# Minibinder substitutions against a Bacteroidota heavy metal transporter

A lone tyrosine, set among small and aliphatic side chains, marked the largely helical site on this target, a heavy metal transporter from Bacteroidota (possibly just one domain of it). All structures and outcomes here were predicted by computation, and none was measured in an experiment.

Target sequence: MKTNIIVENLKCNGCANTIRKDVGHLPGVEAVEVNVNSGCVTITHSHEAVALAVRAKLMHLGYPEVDSVHGVSKLALNARSYVSCAVGKMS

Starting binder, 68 residues: SPDENLSLDDKVEILMDLFYETVDKIMALKGISRKEAIKQVQILFRNTLGKHEEFRDILKEMMKRINQ

The binder lay with three helices along the target stretch from Leu75 to Met90, which includes Tyr82. Near its N terminus, Asp3 hydrogen-bonded to target Ser73 and the backbone of Lys74 and Leu75. On its first helix, Glu21 paired with target His60 and Arg80, and Lys25 with target Asp22.

Each mutant was made from, and compared with, the best design so far, called the template. All substitutions were in the binder and came in groups, so individual contributions could only be inferred.

## Leu18 to Met, Leu44 to Phe, Glu54 to Asp

With Leu18 to Met, Leu44 to Phe and Glu54 to Asp, the binder was predicted to bind less avidly. Both hydrophobic replacements lost target Val83, as did the unchanged Thr22, although Phe44 picked up target Val87. Asp54, in the third helix, made no steady contact. Poorer packing around Val83 was a plausible cause, and the template stayed.

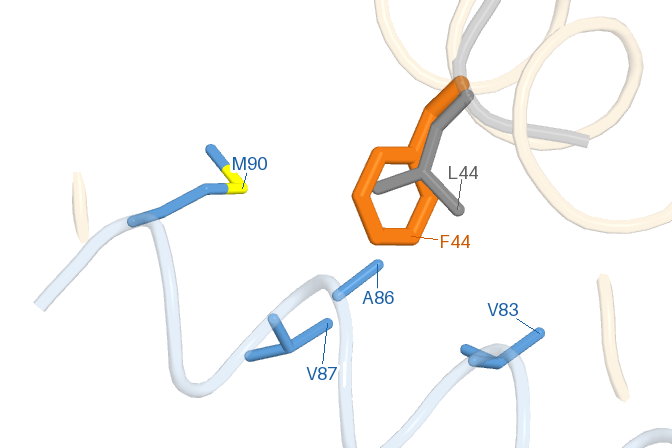
Leu44 to Phe beside target Val83, Ala86, Val87 and Met90, with the old side chain gray, the new one orange and target residues blue. The close-ups each come from a single predicted structure, whose polar contacts are dashed; the text counts only contacts that most of the models share.

## Asp3 to Tyr, Glu21 to Tyr, Ile26 to Met

Under Asp3 to Tyr, Glu21 to Tyr and Ile26 to Met, predicted affinity fell sharply. No binding position could be modelled reliably. The tyrosines replaced the carboxylates that had engaged the target around Ser73 and Arg80, probably a larger disturbance than exchanging one hydrophobic residue for another against target Met90.

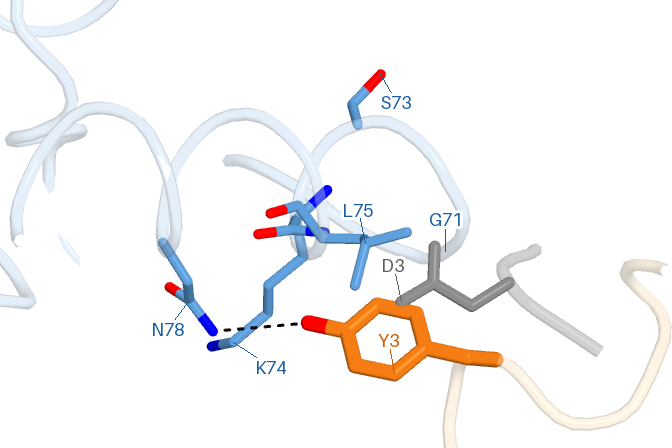
Asp3 to Tyr near target Ser73, Lys74 and Leu75.

## Pro2 to His, Leu6 to Ala, Leu29 to Asp

Computed binding went down with Pro2 to His, Leu6 to Ala and Leu29 to Asp, and the binder's placement became uncertain. Pro2 had rested on target Gly71 and Val72, while both leucines were peripheral. Losing the proline, or putting a charge near target Val87, may have been responsible.

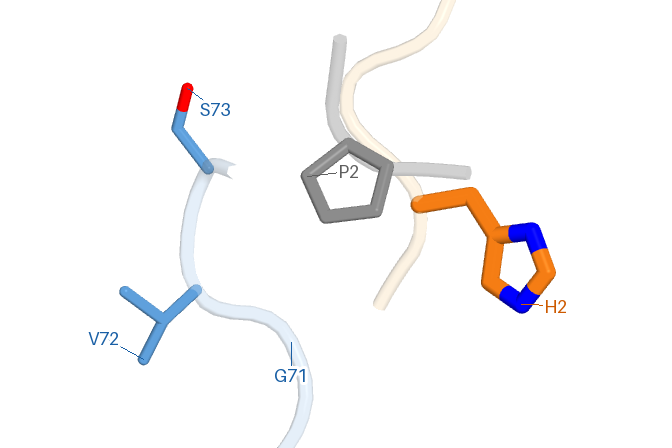
Pro2 to His, laid onto the earlier pose, with target Gly71, Val72 and Ser73.

## Leu29 to Met, Leu44 to Met, Phe55 to Tyr

The mutant with Leu29 to Met, Leu44 to Met and Phe55 to Tyr showed a gain in predicted affinity and became the template. Tyr55, in the third helix, kept the ring's packing on target Leu75, Ala79 and Tyr82 and added hydrogen bonding to the backbone of Leu75 and Ala79. Met29 settled on target Val87, which Met44 also reached in exchange for Val83. Both the hydroxyl and the flexible methionines could have helped.

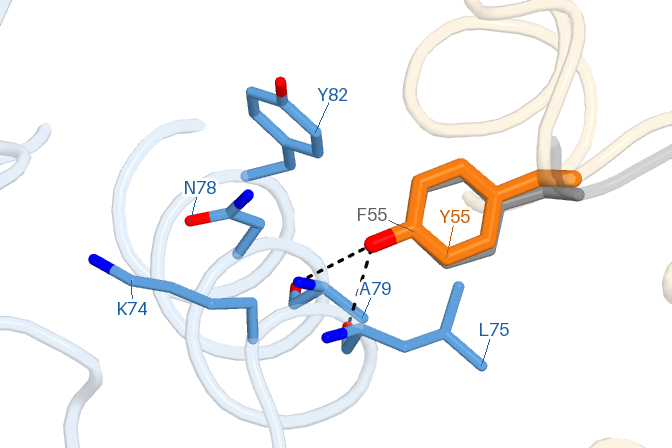
Phe55 to Tyr among target Leu75, Ala79 and Tyr82.

## Lys30 to Pro, Phe45 to Tyr, Leu49 to Tyr

Against the template, the Lys30 to Pro, Phe45 to Tyr and Leu49 to Tyr mutant lost heavily on predicted affinity and had no dependable pose. In the second helix, Phe45 had covered target Val83, and Leu49 target Ala79 and Tyr82. The tyrosines may have crowded this nonpolar surface, and proline may have distorted the first helix.

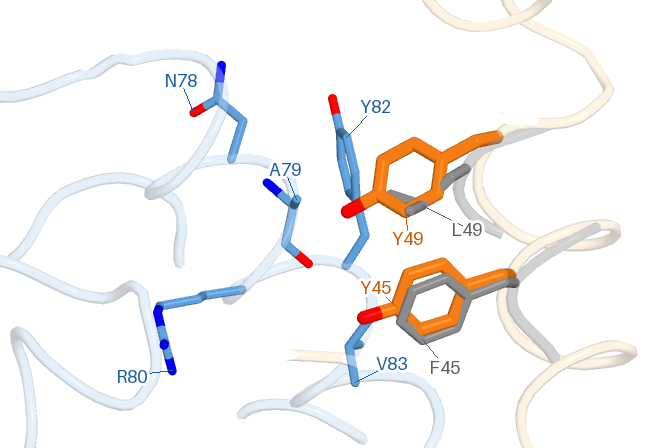
Leu49 to Tyr and Phe45 to Tyr, laid onto the earlier pose, with target Ala79, Tyr82 and Val83.

## Lys11 to Arg, Lys25 to Arg, His52 to Gln

With Lys11 to Arg, Lys25 to Arg and His52 to Gln, the binder was expected to bind much as before. The arginines reproduced the lysines' packing on target Leu75 and Val87 and the salt bridge to target Asp22. Gln52, in a loop, added a hydrogen bond to target Tyr82 without evident net benefit. The template was kept.

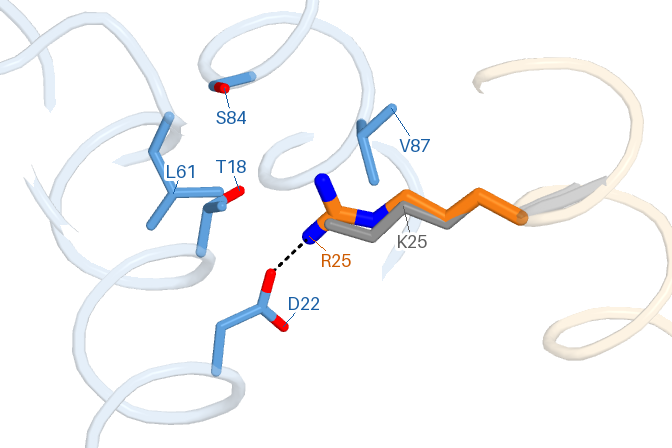
Lys25 to Arg beside target Asp22 and Val87.

## Leu18 to Lys, Ile26 to Arg, Phe45 to Arg

Under Leu18 to Lys, Ile26 to Arg and Phe45 to Arg, modelled affinity dropped steeply, and no credible pose emerged. The original residues had covered target Ala79, Arg80, Val83 and Met90. Burying positive charges there would probably be costly, particularly beside the arginine.

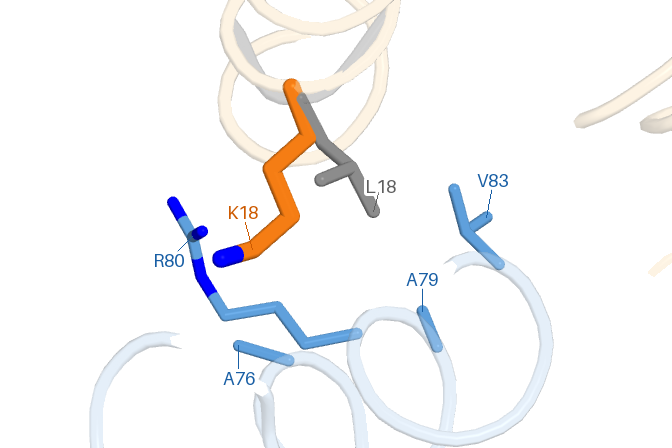
Leu18 to Lys, laid onto the earlier pose, with target Ala79, Arg80 and Val83.

## Asp3 to Tyr, Thr22 to Tyr, His52 to Trp

Predicted binding went far down with Asp3 to Tyr, Thr22 to Tyr and His52 to Trp. The complex could not be modelled with confidence. The aspartate was again missing, and large rings replaced smaller side chains against target Val83 and Tyr82, where there may have been little room.

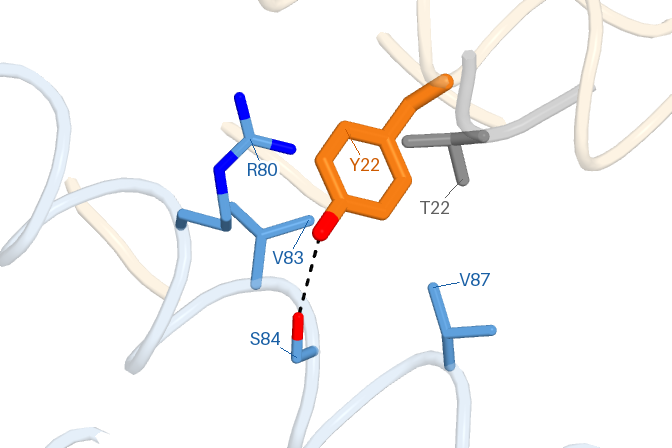
Thr22 to Tyr near target Arg80, Val83 and Val87.

## Leu6 to Met, His52 to Gln

The Leu6 to Met and His52 to Gln mutant gained predicted affinity and was carried forward. Met6 only grazed target Ser73 and Leu75, and Gln52 lay against target Tyr82, this time without a hydrogen bond. Elsewhere, binder Glu54 gained packing on target Leu75 while Tyr55 lost it on Tyr82. These contacts did not explain the improvement.

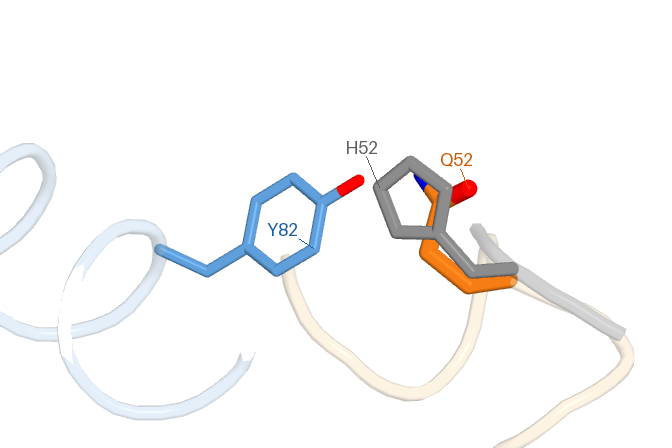
His52 to Gln beside target Tyr82.

## Pro2 to Leu, Glu21 to Trp

Against the new template, the Pro2 to Leu and Glu21 to Trp mutant lost on computed affinity. Leu2 preserved the contacts with target Gly71 and Val72. Trp21 leaned on target His60 but gave up both the hydrogen bond to it and the salt bridge to Arg80, which seemed the likelier cost.

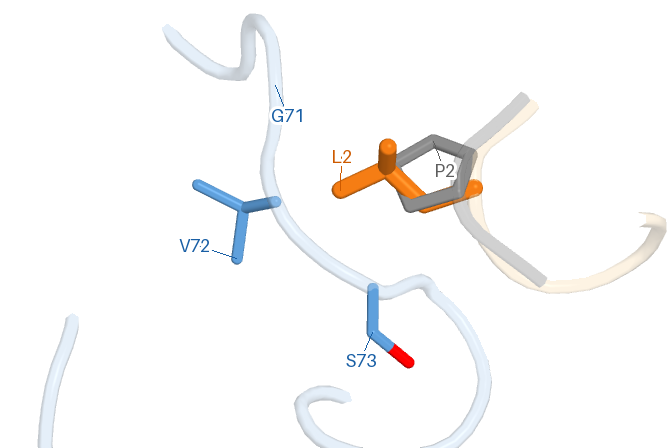
Pro2 to Leu with target Gly71, Val72 and Ser73.

## Lys11 to Glu, Glu21 to Gln

With Lys11 to Glu and Glu21 to Gln, the binder was predicted to bind far less avidly. Neutral Gln21 hydrogen-bonded to target Arg80 but could not form a salt bridge, and it lost His60. Glu11 largely withdrew from target Leu75, and binder Asp3 let go of target Ser73. Both polar anchor points thus appeared weakened.

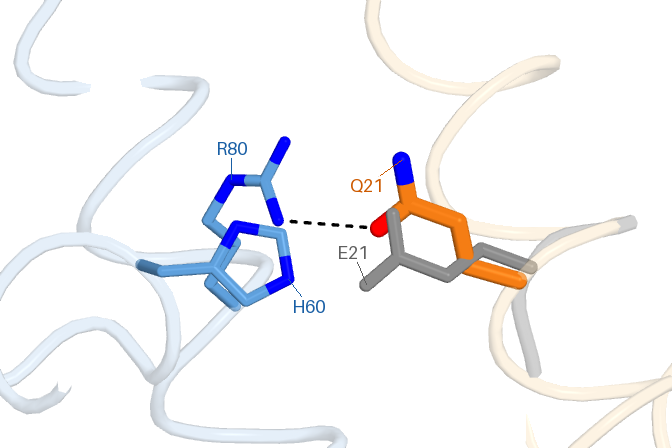
Glu21 to Gln facing target His60 and Arg80.

## Met6 to Leu, Glu21 to Lys, Tyr55 to Ser

Under Met6 to Leu, Glu21 to Lys and Tyr55 to Ser, predicted affinity fell a long way, leaving no reliable pose. Lysine would be expected to repel target Arg80, and serine was too small to replace the ring against target Leu75 and Ala79. Position 6 merely returned to its starting residue.

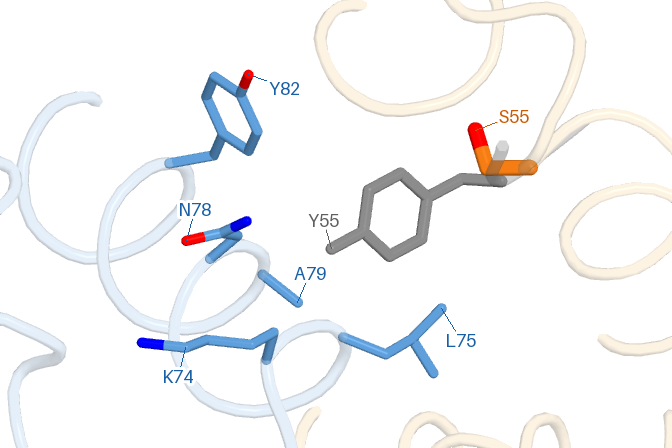
Tyr55 to Ser, laid onto the earlier pose, with target Leu75, Ala79 and Tyr82.

## Leu15 to Ile, Leu18 to Asn, Glu54 to Lys

Computed binding went down sharply with Leu15 to Ile, Leu18 to Asn and Glu54 to Lys. The short, polar Asn18 retained target Arg80 but lost Ala79 and Val83. Ile15 gained packing on Ala79 and Lys54 kept target Leu75, while binder Ile14 and Ile58 lost their packing. Reduced hydrophobic cover was the probable cause.

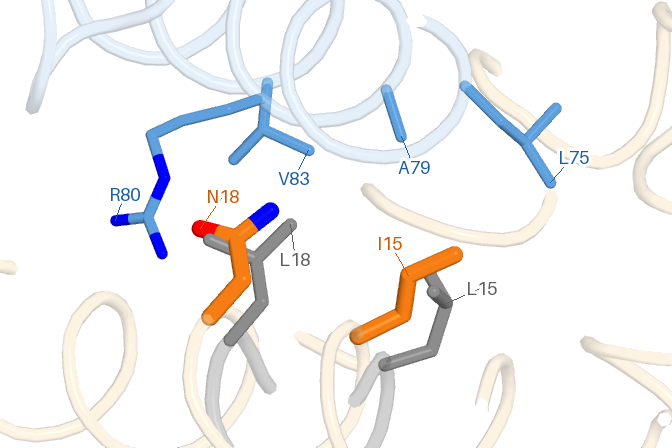
Leu18 to Asn and Leu15 to Ile with target Ala79, Arg80 and Val83.

## Ile14 to Met, Leu15 to Ile, Thr48 to Phe

The Ile14 to Met, Leu15 to Ile and Thr48 to Phe mutant showed a loss in predicted affinity. Met14 and Ile15 reached target Leu75, and Phe48 spread from the second helix over target Asn78, Ala79 and Tyr82. However, binder Leu49 lost Ala79, and Met44 shifted from target Val87 and Met90 to Tyr82 and Val83. The new ring may have displaced useful packing.

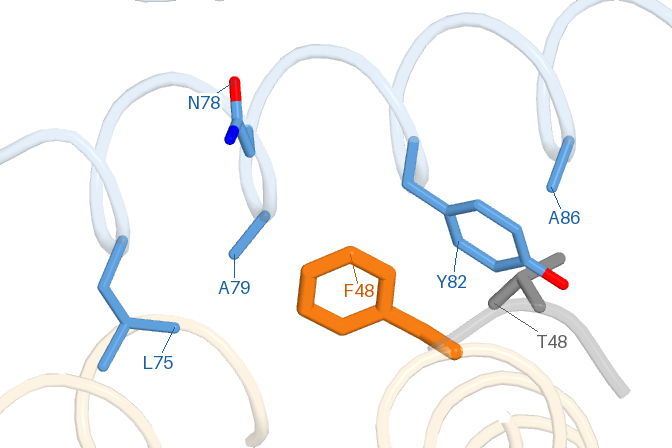
Thr48 to Phe near target Asn78, Ala79 and Tyr82.

## Thr22 to Leu, Leu49 to Tyr

Against the template, the Thr22 to Leu and Leu49 to Tyr mutant lost by a wide margin on modelled affinity. Both residues kept their packing partners, and Tyr49 added a hydrogen bond to the backbone of target Ala79. Yet binder Glu21 lost target His60, Lys25 lost target Asp22, and Met29 lost target Val87. The extra bulk may have pushed the first helix out of position.

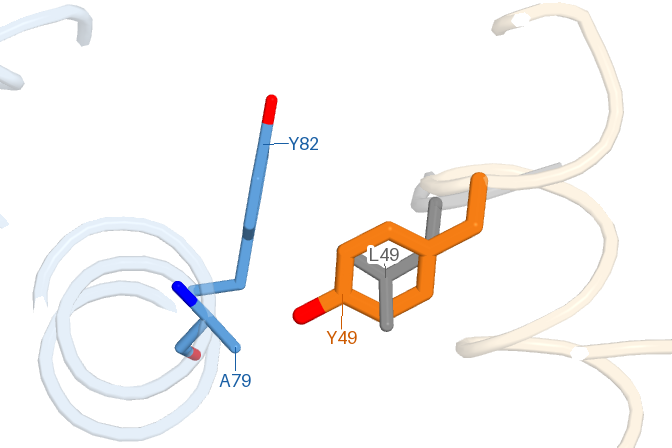
Leu49 to Tyr with target Ala79 and Tyr82, the old binder laid onto the new pose.

## Val12 to Ala, Leu49 to Met, Gln52 to His

With Val12 to Ala, Leu49 to Met and Gln52 to His, the binder was predicted to bind more avidly, and this mutant became the template. Met49 kept target Ala79 and Tyr82, the restored His52 hydrogen-bonded to Tyr82, and binder Tyr55 regained contact with it. Met44 exchanged target Val87 for Val83, while position 12 had no steady contact before or after. A closer fit around Tyr82 may have outweighed packing lost by binder Ile14 and Glu54.

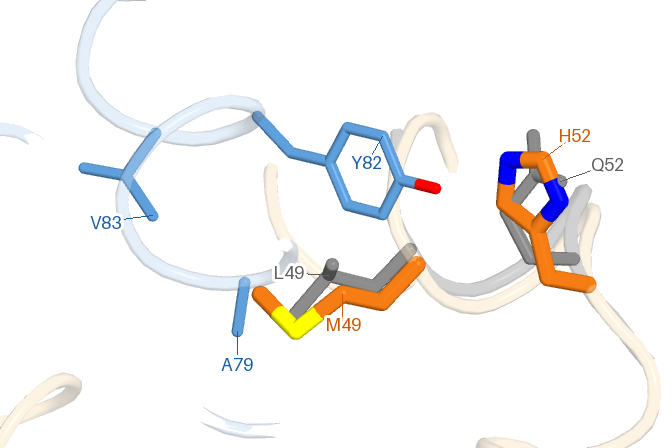
Leu49 to Met and Gln52 to His with target Ala79, Tyr82 and Val83.

## Ile26 to Arg, Glu54 to Asp

Under Ile26 to Arg and Glu54 to Asp, predicted affinity plunged. Arg26 still touched target Met90 but brought a charge to a nonpolar patch, a likely penalty. Asp54 lost a faint contact with target Leu75. Binder Lys25 also came off target Val87, and His52 lost its hydrogen bond.

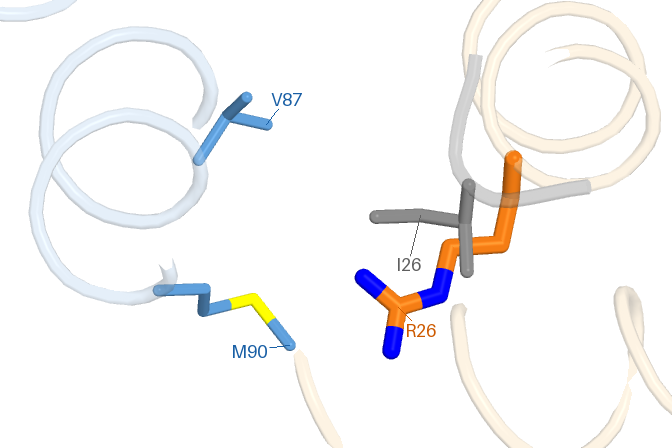
Ile26 to Arg beside target Val87 and Met90.

## Lys30 to Trp, His52 to Val, Tyr55 to Leu

Modelled binding went down with Lys30 to Trp, His52 to Val and Tyr55 to Leu. Val52 and Leu55 both touched target Tyr82, but neither side chain could hydrogen-bond, and Leu55 lost target Leu75 and Ala79. Trp30 took over target Met90 from binder Ile26, apparently without making up the difference.

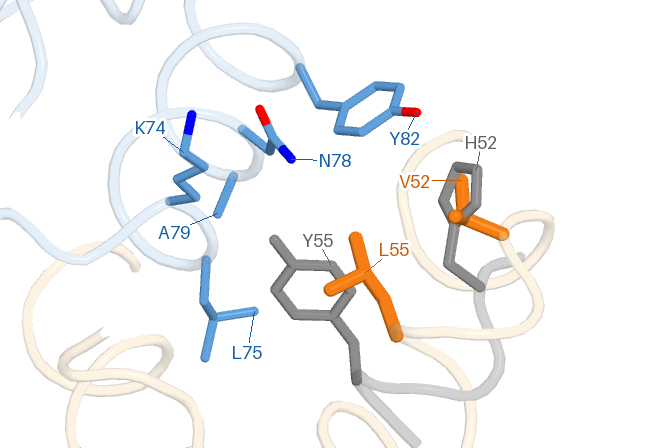
Tyr55 to Leu and His52 to Val with target Leu75, Ala79 and Tyr82.

## Asp3 to His, Leu15 to Asp

The Asp3 to His and Leu15 to Asp mutant showed a loss in predicted affinity. His3 only brushed target Gly71, giving up the hydrogen bonds to Ser73, Lys74 and Leu75, and binder Pro2 came away too. Asp15 remained marginal, near target Ala76 and Ala79. Release of the N terminus probably contributed.

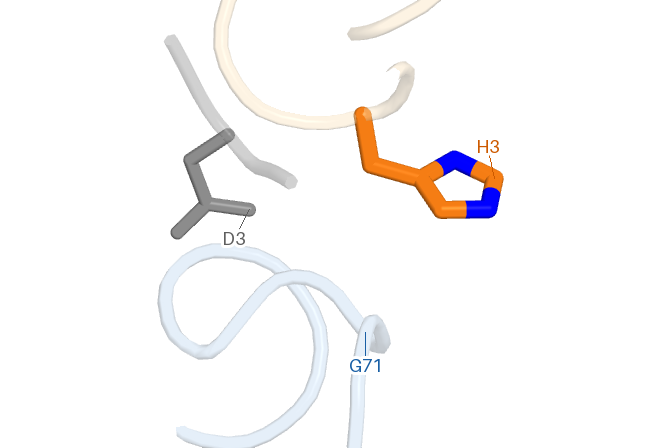
Asp3 to His near target Gly71, the old binder laid onto the new pose.

## The resulting design

The best design carried Leu6 to Met, Val12 to Ala, Leu29 to Met, Leu44 to Met, Leu49 to Met and Phe55 to Tyr. It was predicted to bind far better than the starting binder, with a confidently modelled interface.

Final sequence: SPDENMSLDDKAEILMDLFYETVDKIMAMKGISRKEAIKQVQIMFRNTMGKHEEYRDILKEMMKRINQ

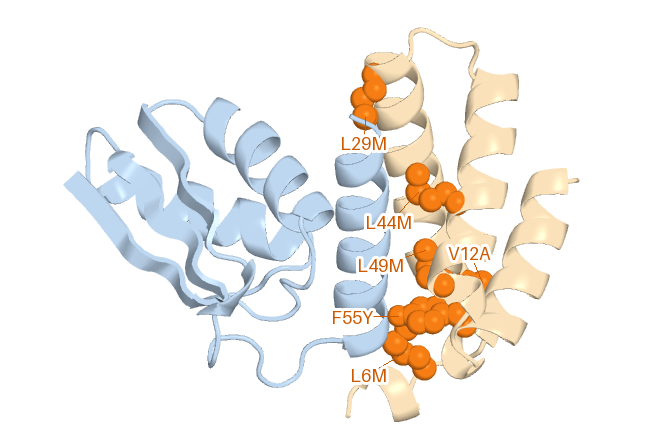
The final complex, with the target pale blue, the binder pale orange and side chains that differ from the start as orange spheres.

## What the predictions favored

The predictions favored a hydrophobic face held by polar anchors, though no substitution was tested alone. On the binder, the anchors were Asp3 for the target stretch from Ser73 to Leu75, Glu21 for target His60 and Arg80, and lysine or arginine at 25 for target Asp22. Every mutant that replaced Asp3 or Glu21 fared worse.

The face was best served by Leu18, a small Thr22 and Phe45 around target Val83, with Ile26 and flexible methionines at 29 and 44 along the stretch from Val83 to Met90. Around target Leu75, Ala79 and Tyr82, the favored arrangement was Met49, a polar histidine or glutamine at 52, and Tyr55, which combined packing with backbone hydrogen bonding.

The predictions argued against charged or polar replacements at binder positions 18, 26 and 45, bulkier residues at 22, aromatic rings at 48 and 49, and loss of the ring at 55. A new contact was of little use when it came at the expense of established ones.